The target was a PqqD family protein from Sphingomonadales.

Target sequence: MHATFVRAPDVPTAEFGDELAVMDLKSGAYIAFNRTAADIWKLLESPRSLEQLCETLERQYRIDPERCREDVEGLLRELEQMGVIHRRDG

Starting nanobody, numbered sequentially rather than by an antibody scheme: EVQLQASGGGLVQPGGSLRLSCAASGITSSPNAMSWYRQAPGKQREVVATIFSDGSTDYQDSVEGRFTISRDMAKNTVYLQMNSLKPEDTAVYFCNAQVGRYVDIFYWGQGTQVTVSS

All structures were predicted, and all binding outcomes were computed from them rather than measured.

Step 1 made G26→M, R101→Y and Y102→R in the starting nanobody, the first parent. The variant seemed, by prediction, to bind less strongly than the parent. In CDR3, binder R101 and Y102 had formed backbone hydrogen bonds to target D71, with the Y102 ring against target I63 and R67. Moving the arginine along may have put a positive charge even nearer R67, but the variant had no reliable pose to confirm this. The parent was kept.

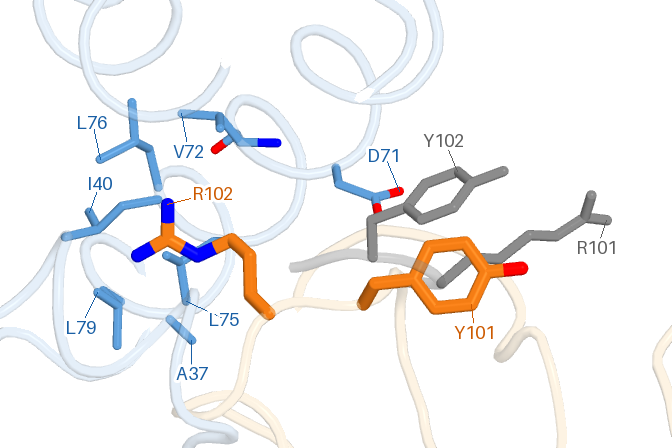
Y102→R and R101→Y laid onto the parent's pose near target D71, V72 and L75, with old side chains gray, new ones orange and target residues blue. In every panel, a dashed line is a polar contact in that particular model; some don't hold up in repeat predictions, and the text doesn't count them.

Step 2 tried Y102→M, D104→R and F106→L. Predicted binding against the parent: far better. Binder D104 had sat close to the like charge of target D71, and arginine removed that pairing while keeping the backbone bonds to target N34. Binder M102 still touched target I63 and added a backbone bond to target T36, while L106 preserved the main-chain bond to target A32. Charge relief was a plausible cause, though no substitution was isolated. This variant became the parent.

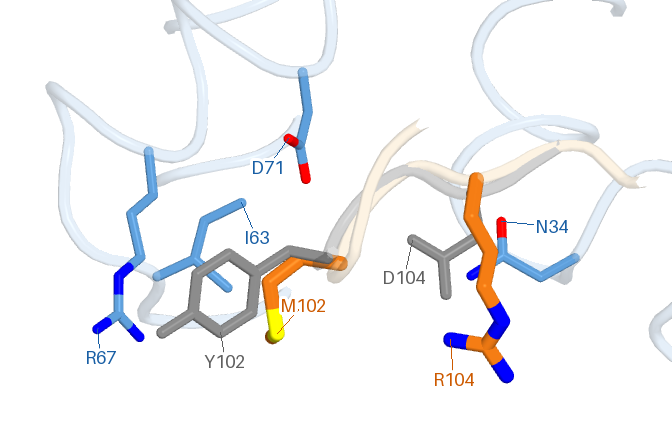
Y102→M and D104→R beside target N34, I63, R67 and D71.

Step 3 introduced S29→T, I105→D and L106→Q. The takeaway was that predicted binding deteriorated sharply. Binder I105 had rested on target F33, L75 and E78, so aspartate would have put a charge against nonpolar side chains and next to another acid. With no dependable pose, that explanation remained an inference. The substitutions were dropped.

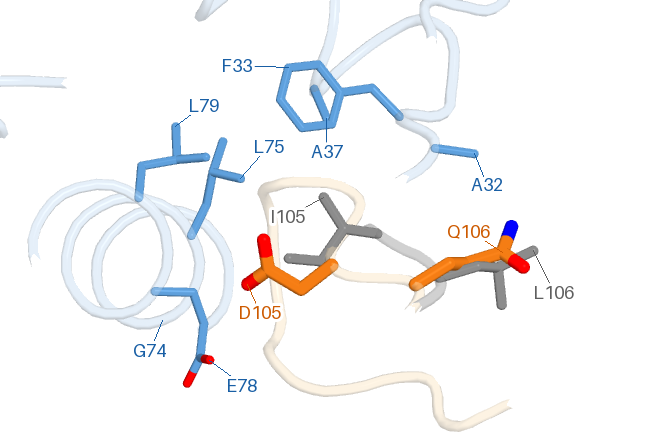
I105→D and L106→Q overlaid on the parent's pose, with target F33, L75 and E78.

Step 4 combined V99→I, M102→L, V103→A and Y107→R. The variant was predicted to bind far less strongly than the parent, and its placement was uncertain. Binder V103 had nestled among target T36, A37, D71 and L75, and binder Y107 had lain against target I31 and E78. Alanine may have underfilled the first site, while arginine took the aromatic ring from the second. The parent stayed.

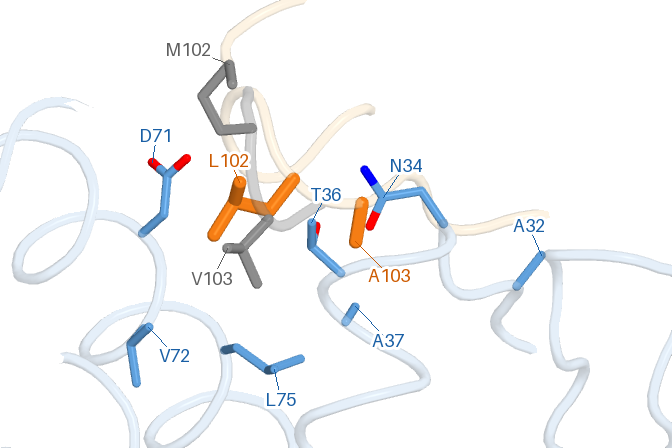
M102→L and V103→A overlaid on the parent's pose, with target T36, A37, D71 and L75.

Step 5 made R104→S and L106→F. Relative to the parent, computed binding was better. Both positions kept their main-chain bonds to the target. The small, polar S104 added a side-chain hydrogen bond to target N34, and the restored F106 ring lay against target A32. Binder Y107 also gained contact with target M82. Any of these could have helped, and both substitutions were carried forward.

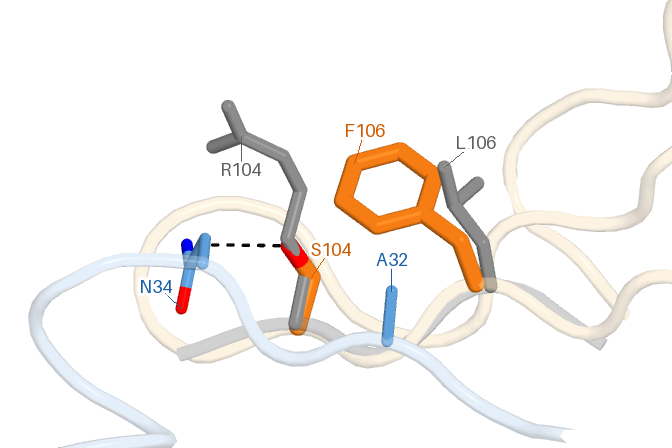
R104→S and L106→F beside target A32 and N34.

Step 6 tried I27→S, G100→Y and I105→L. The upshot was a steep fall in predicted binding, with no trustworthy pose. Binder I27 and G100 had only grazed the target, whereas I105 had sat against target F33, L75 and E78. Leucine's different branching may have fitted poorly there, or the loop may have needed the flexibility of glycine at 100. None was retained.

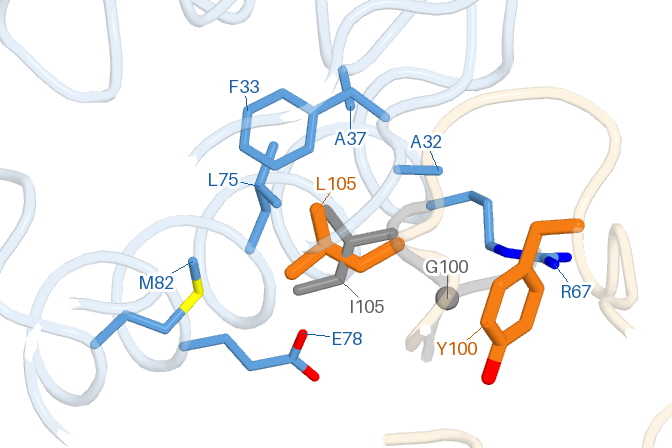
I105→L and G100→Y with target F33, R67, L75 and E78.

Step 7 introduced T28→I, S29→G and M102→Y. In the models, this variant appeared to bind more strongly than the parent. In CDR1, binder I28 added packing against target E78 and Q81, while G29 gave up serine's side-chain bond to E78 but held the backbone one. Binder Y102 had the same partners as methionine, and S104 and F106 gained contact with target N34. Extra packing plausibly outweighed the lost bond. This became the parent.

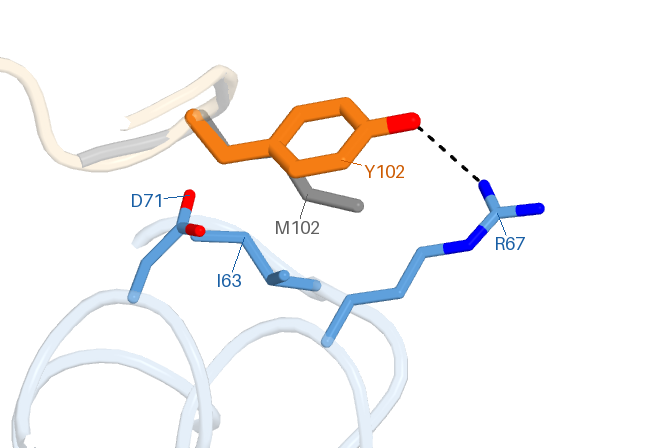
M102→Y beside target I63, R67 and D71.

Step 8 combined S30→R, V99→I, R101→K and Y107→F. Predicted binding versus the parent: better. Binder F107 lost the hydroxyl's bond to target E78 but still lay against target I31, E78 and M82, suggesting that the ring was what this site needed. Binder I99 and K101 kept their predecessors' contacts, and R30 had no steady partner. The contacts did not explain the gain. All four were carried forward.

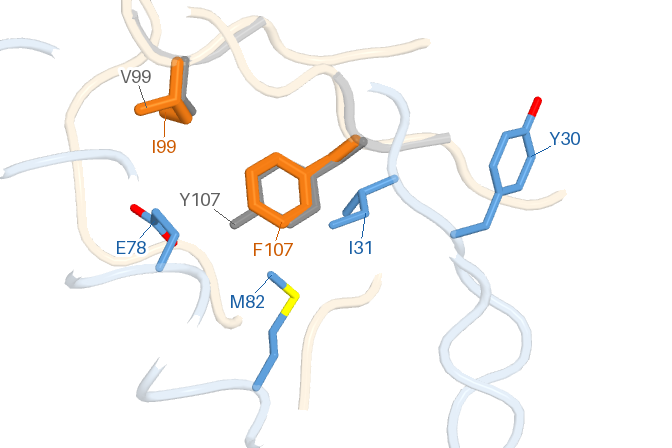
Y107→F and V99→I with target I31, E78 and M82.

Step 9 made G29→K, G100→Y, V103→N and I105→L. In short, modelled binding deteriorated greatly, and no convincing pose emerged. Binder V103 had fitted against target T36, A37 and D71, and binder I105 against target I31, F33 and L75. A polar amide and a reshaped side chain could have disturbed this packing, and replacing the glycines could have strained the loops. The parent was unchanged.

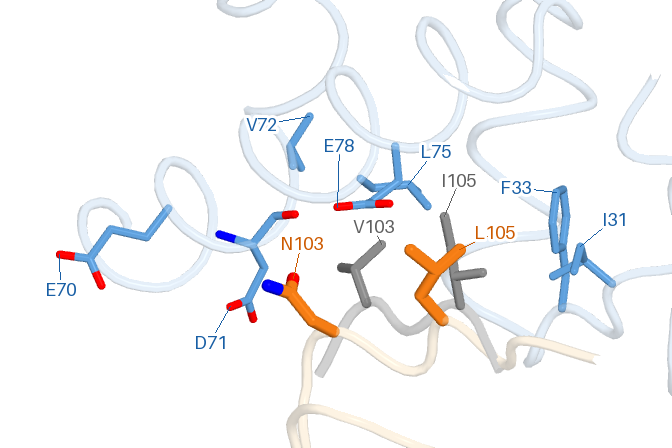
I105→L and V103→N with target I31, F33, D71 and L75.

Step 10 tried G29→R, V103→R and F107→M. The variant was expected to bind much less strongly than the parent. It could not be placed reliably, but arginine was probably too long and too charged for valine's niche by target T36 and A37. Methionine also removed the ring that had covered target I31 and M82. The set was discarded.

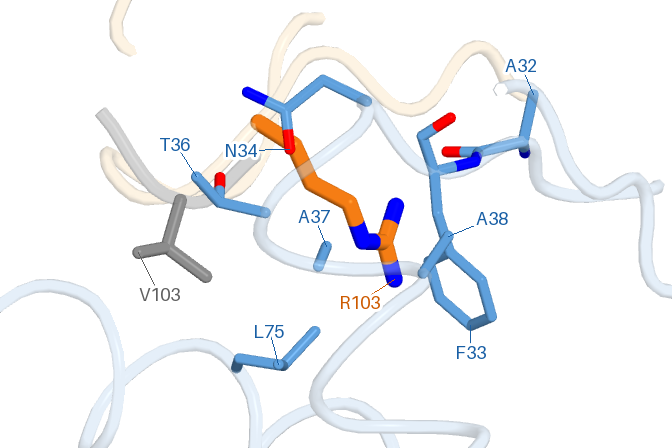
V103→R overlaid on the parent's pose, with target T36, A37 and L75.

Step 11 introduced I27→V, F106→A and F107→K. The takeaway was a large loss of predicted binding. Binder K107 formed a salt bridge with target E78 but no longer reached target M82, and A106 kept only its main-chain bond to target A32. Binder I28 also lost its packing against E78, and G29 its backbone bond. The new charge pair apparently could not make up for these losses, and the parent stood.

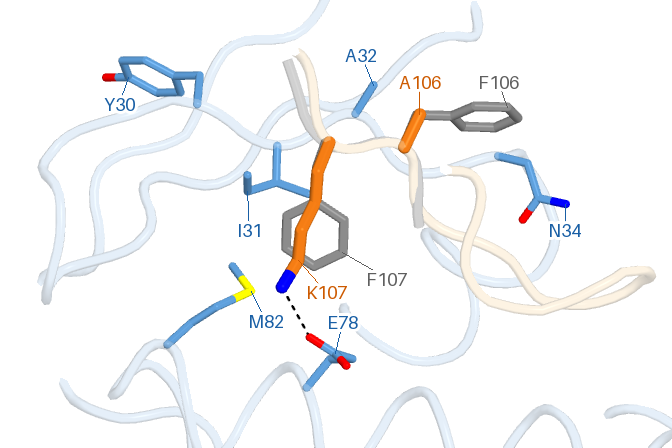
F107→K and F106→A with target I31, A32, E78 and M82.

Step 12 paired I28→T with V103→P. Computed binding came out far worse than the parent's. Binder P103 touched more of the target, reaching I40, V72 and L75, but proline has no amide hydrogen, and the backbone bond to target D71 disappeared. Neighbouring Y102 lost its backbone bonds to target N34 and T36. Binder T28 traded some packing for a hydrogen bond to target E78. Backbone bonding seemed to matter more than added contact at 103. Neither was kept.

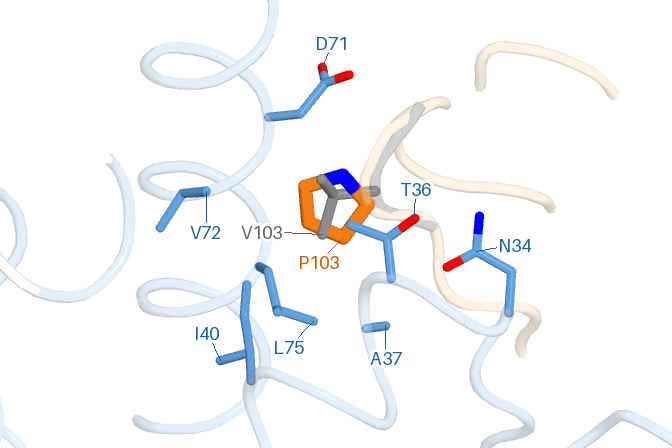
V103→P among target T36, A37, I40, D71, V72 and L75.

Step 13 made I27→S and Y102→E. The variant seemed, in prediction, to bind less strongly than the parent. Binder E102 kept tyrosine's contacts, including target I63 and R67, but brought an acid near target D71. Binder S27 only brushed the target, yet adjacent I28 lost its hold on target R77 and E78, so I27 may have supported the shape of CDR1. The parent was retained.

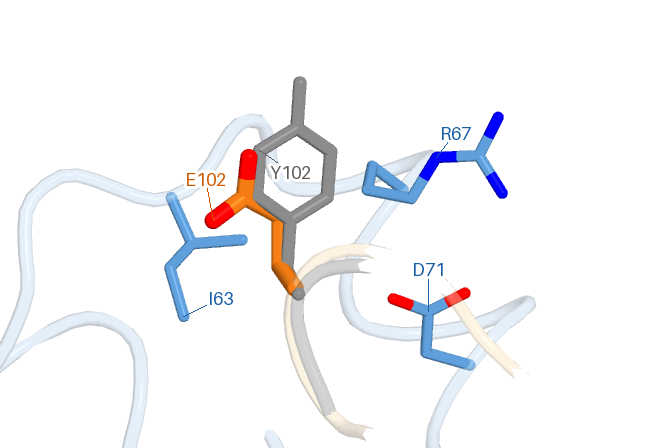
Y102→E beside target I63, R67 and D71.

Step 14 combined I28→F, Y102→D, S104→T and F107→P. Predicted binding dropped sharply, and the pose was unresolved. Proline removed the ring that had met target I31, E78 and M82, and may have distorted the binder stretch paired with target Y30 and A32. Aspartate at 102 may also have been repelled by target D71. The causes could not be separated, and all four were dropped.

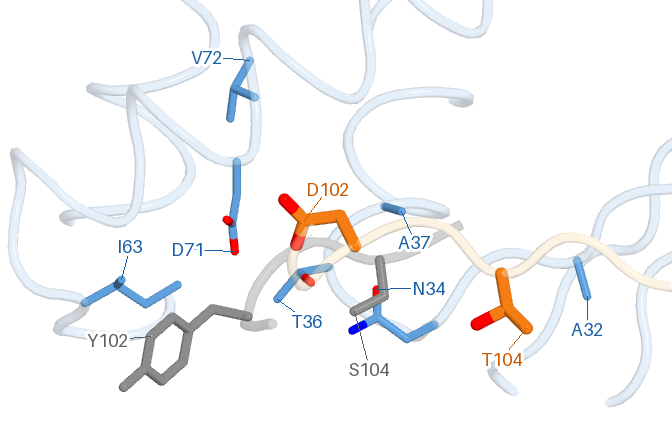
Y102→D and S104→T overlaid on the parent's pose, with target N34, I63 and D71.

Step 15 tried G26→R, Y102→R, S104→Y and F107→Y. Predicted binding against the parent: far worse. Binder R26 touched target Q81 but lost glycine's backbone bond to it. Binder R102 lost target I63 and T36 while staying against the positive R67, and Y104 lacked serine's side-chain bond to target N34. Binder Y107 regained a hydrogen bond to target E78, apparently too little to compensate. The parent stayed.

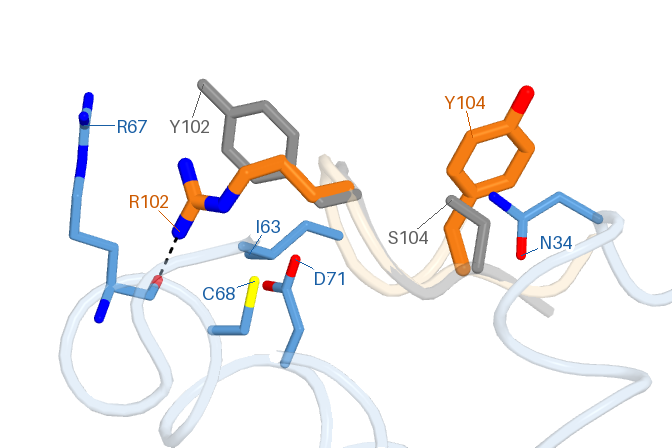
Y102→R and S104→Y with target N34, I63, R67 and D71.

Step 16 introduced Y102→E, V103→N, I105→F and F106→V. The variant was modelled as binding far less strongly than the parent, without a credible pose. Phenylalanine may have crowded the space that binder I105 had filled by target I31, F33 and L75, while asparagine put a polar group into valine's niche. Nothing was carried forward.

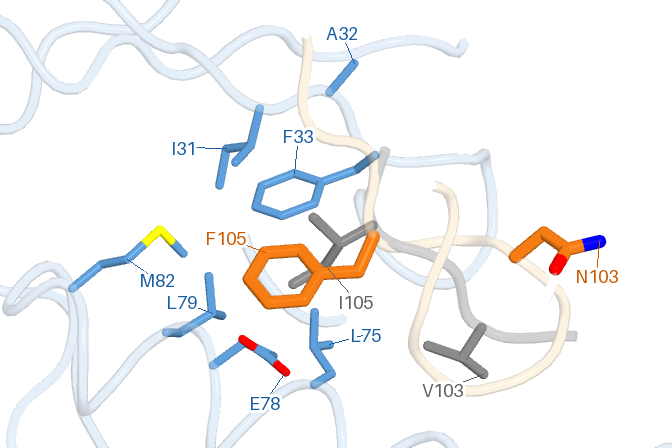
I105→F and V103→N overlaid on the parent's pose, with target I31, F33 and L75.

Step 17 made I28→H, S104→I and F106→M. The upshot was that predicted binding deteriorated. Binder H28 stayed against target R77 and Q81 but stopped packing against E78. Binder I104 could not offer a side-chain hydrogen bond to target N34, while M106 reproduced phenylalanine's contacts with target A32. The losses at 28 and 104 were thus the likelier causes, despite new contacts elsewhere. The parent was kept.

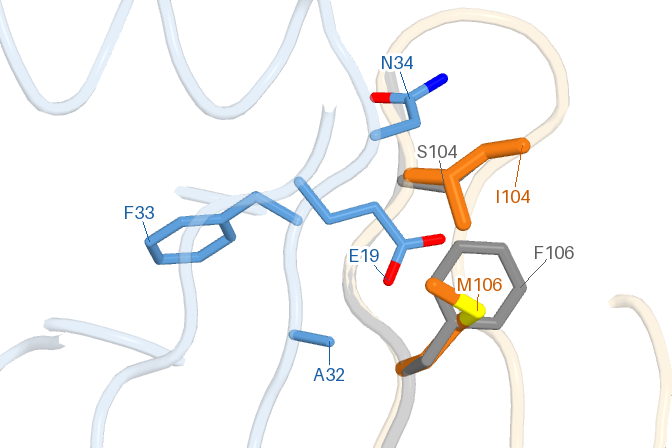
S104→I and F106→M with target A32, F33 and N34.

Step 18 combined K101→R, V103→P and F106→W. Compared with the parent, computed binding was far worse. As in step 12, binder P103 lost the backbone bond to target D71, and Y102 lost those to target N34 and T36, which pointed to proline as a shared cause. Binder R101 also sat near the like charge of target R67, and W106 no longer rested against target A32. The set was discarded.

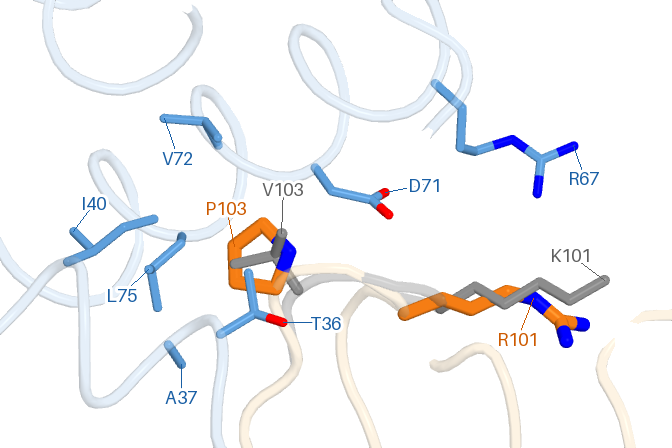
V103→P and K101→R with target T36, R67, D71 and L75.

Step 19 tried I28→T, Q98→R and S104→D. The variant was predicted to bind much less strongly than the parent. Binder T28 gained a hydrogen bond to target E78 but lost target R77 and Q81, and R98 made no steady contact. Binder D104 lacked serine's side-chain bond to target N34 and may have revived the repulsion from target D71, although the model did not show that pairing. The parent was unchanged.

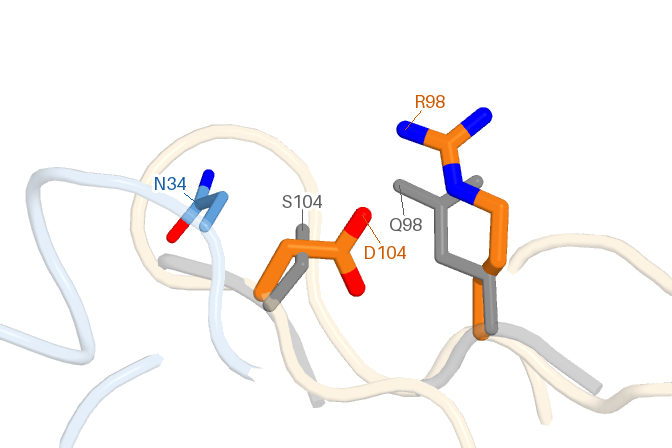
S104→D and Q98→R with target N34.

The best design overall came from step 8, and was predicted to bind far better than the start, with a confidently modelled interface. It carried T28→I, S29→G, S30→R, V99→I, R101→K, D104→S and Y107→F.

Final sequence: EVQLQASGGGLVQPGGSLRLSCAASGIIGRPNAMSWYRQAPGKQREVVATIFSDGSTDYQDSVEGRFTISRDMAKNTVYLQMNSLKPEDTAVYFCNAQIGKYVSIFFWGQGTQVTVSS

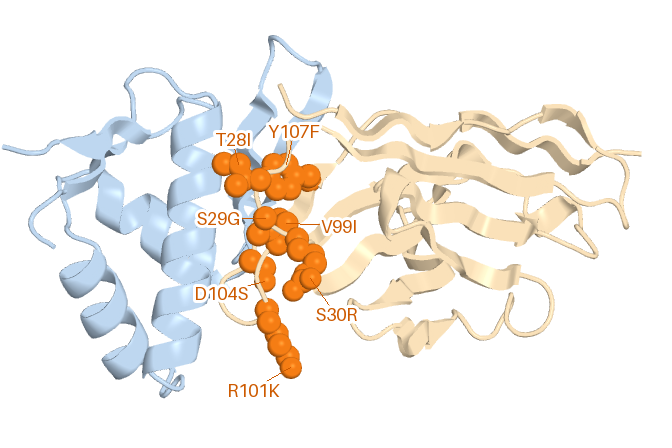
The whole final complex, with the target pale blue, the binder pale orange and side chains that differ from the start as orange spheres.

The predictions favored a binder whose CDR3 ran alongside the target's strand. The main chain at binder 104, 106 and framework position 108 paired with target N34, A32 and Y30, while binder 101 to 103 made backbone bonds to target D71. On that scaffold, the favored side chains were compact valine at 103 against target T36 and A37, isoleucine at 105 against target I31, F33 and L75, and small, polar serine at 104 for target N34. Aromatic rings suited binder 102 by target I63 and R67, 106 by target A32, and 107 by target I31, E78 and M82, though methionine at 102 and leucine at 106 also appeared in an improved design. In CDR1, isoleucine at 28 followed by glycine suited the target helix at R77, E78 and Q81.

The predictions disfavored variants with proline, alanine or a polar residue at binder 103, any tested replacement of I105, a charge at 102, an acid at 104, tyrosine at 100, or no aromatic ring at 107. Because substitutions always came in groups, these preferences were inferred from recurring patterns. Overall, the predictions favored well-fitted nonpolar packing that left the backbone hydrogen bonds intact.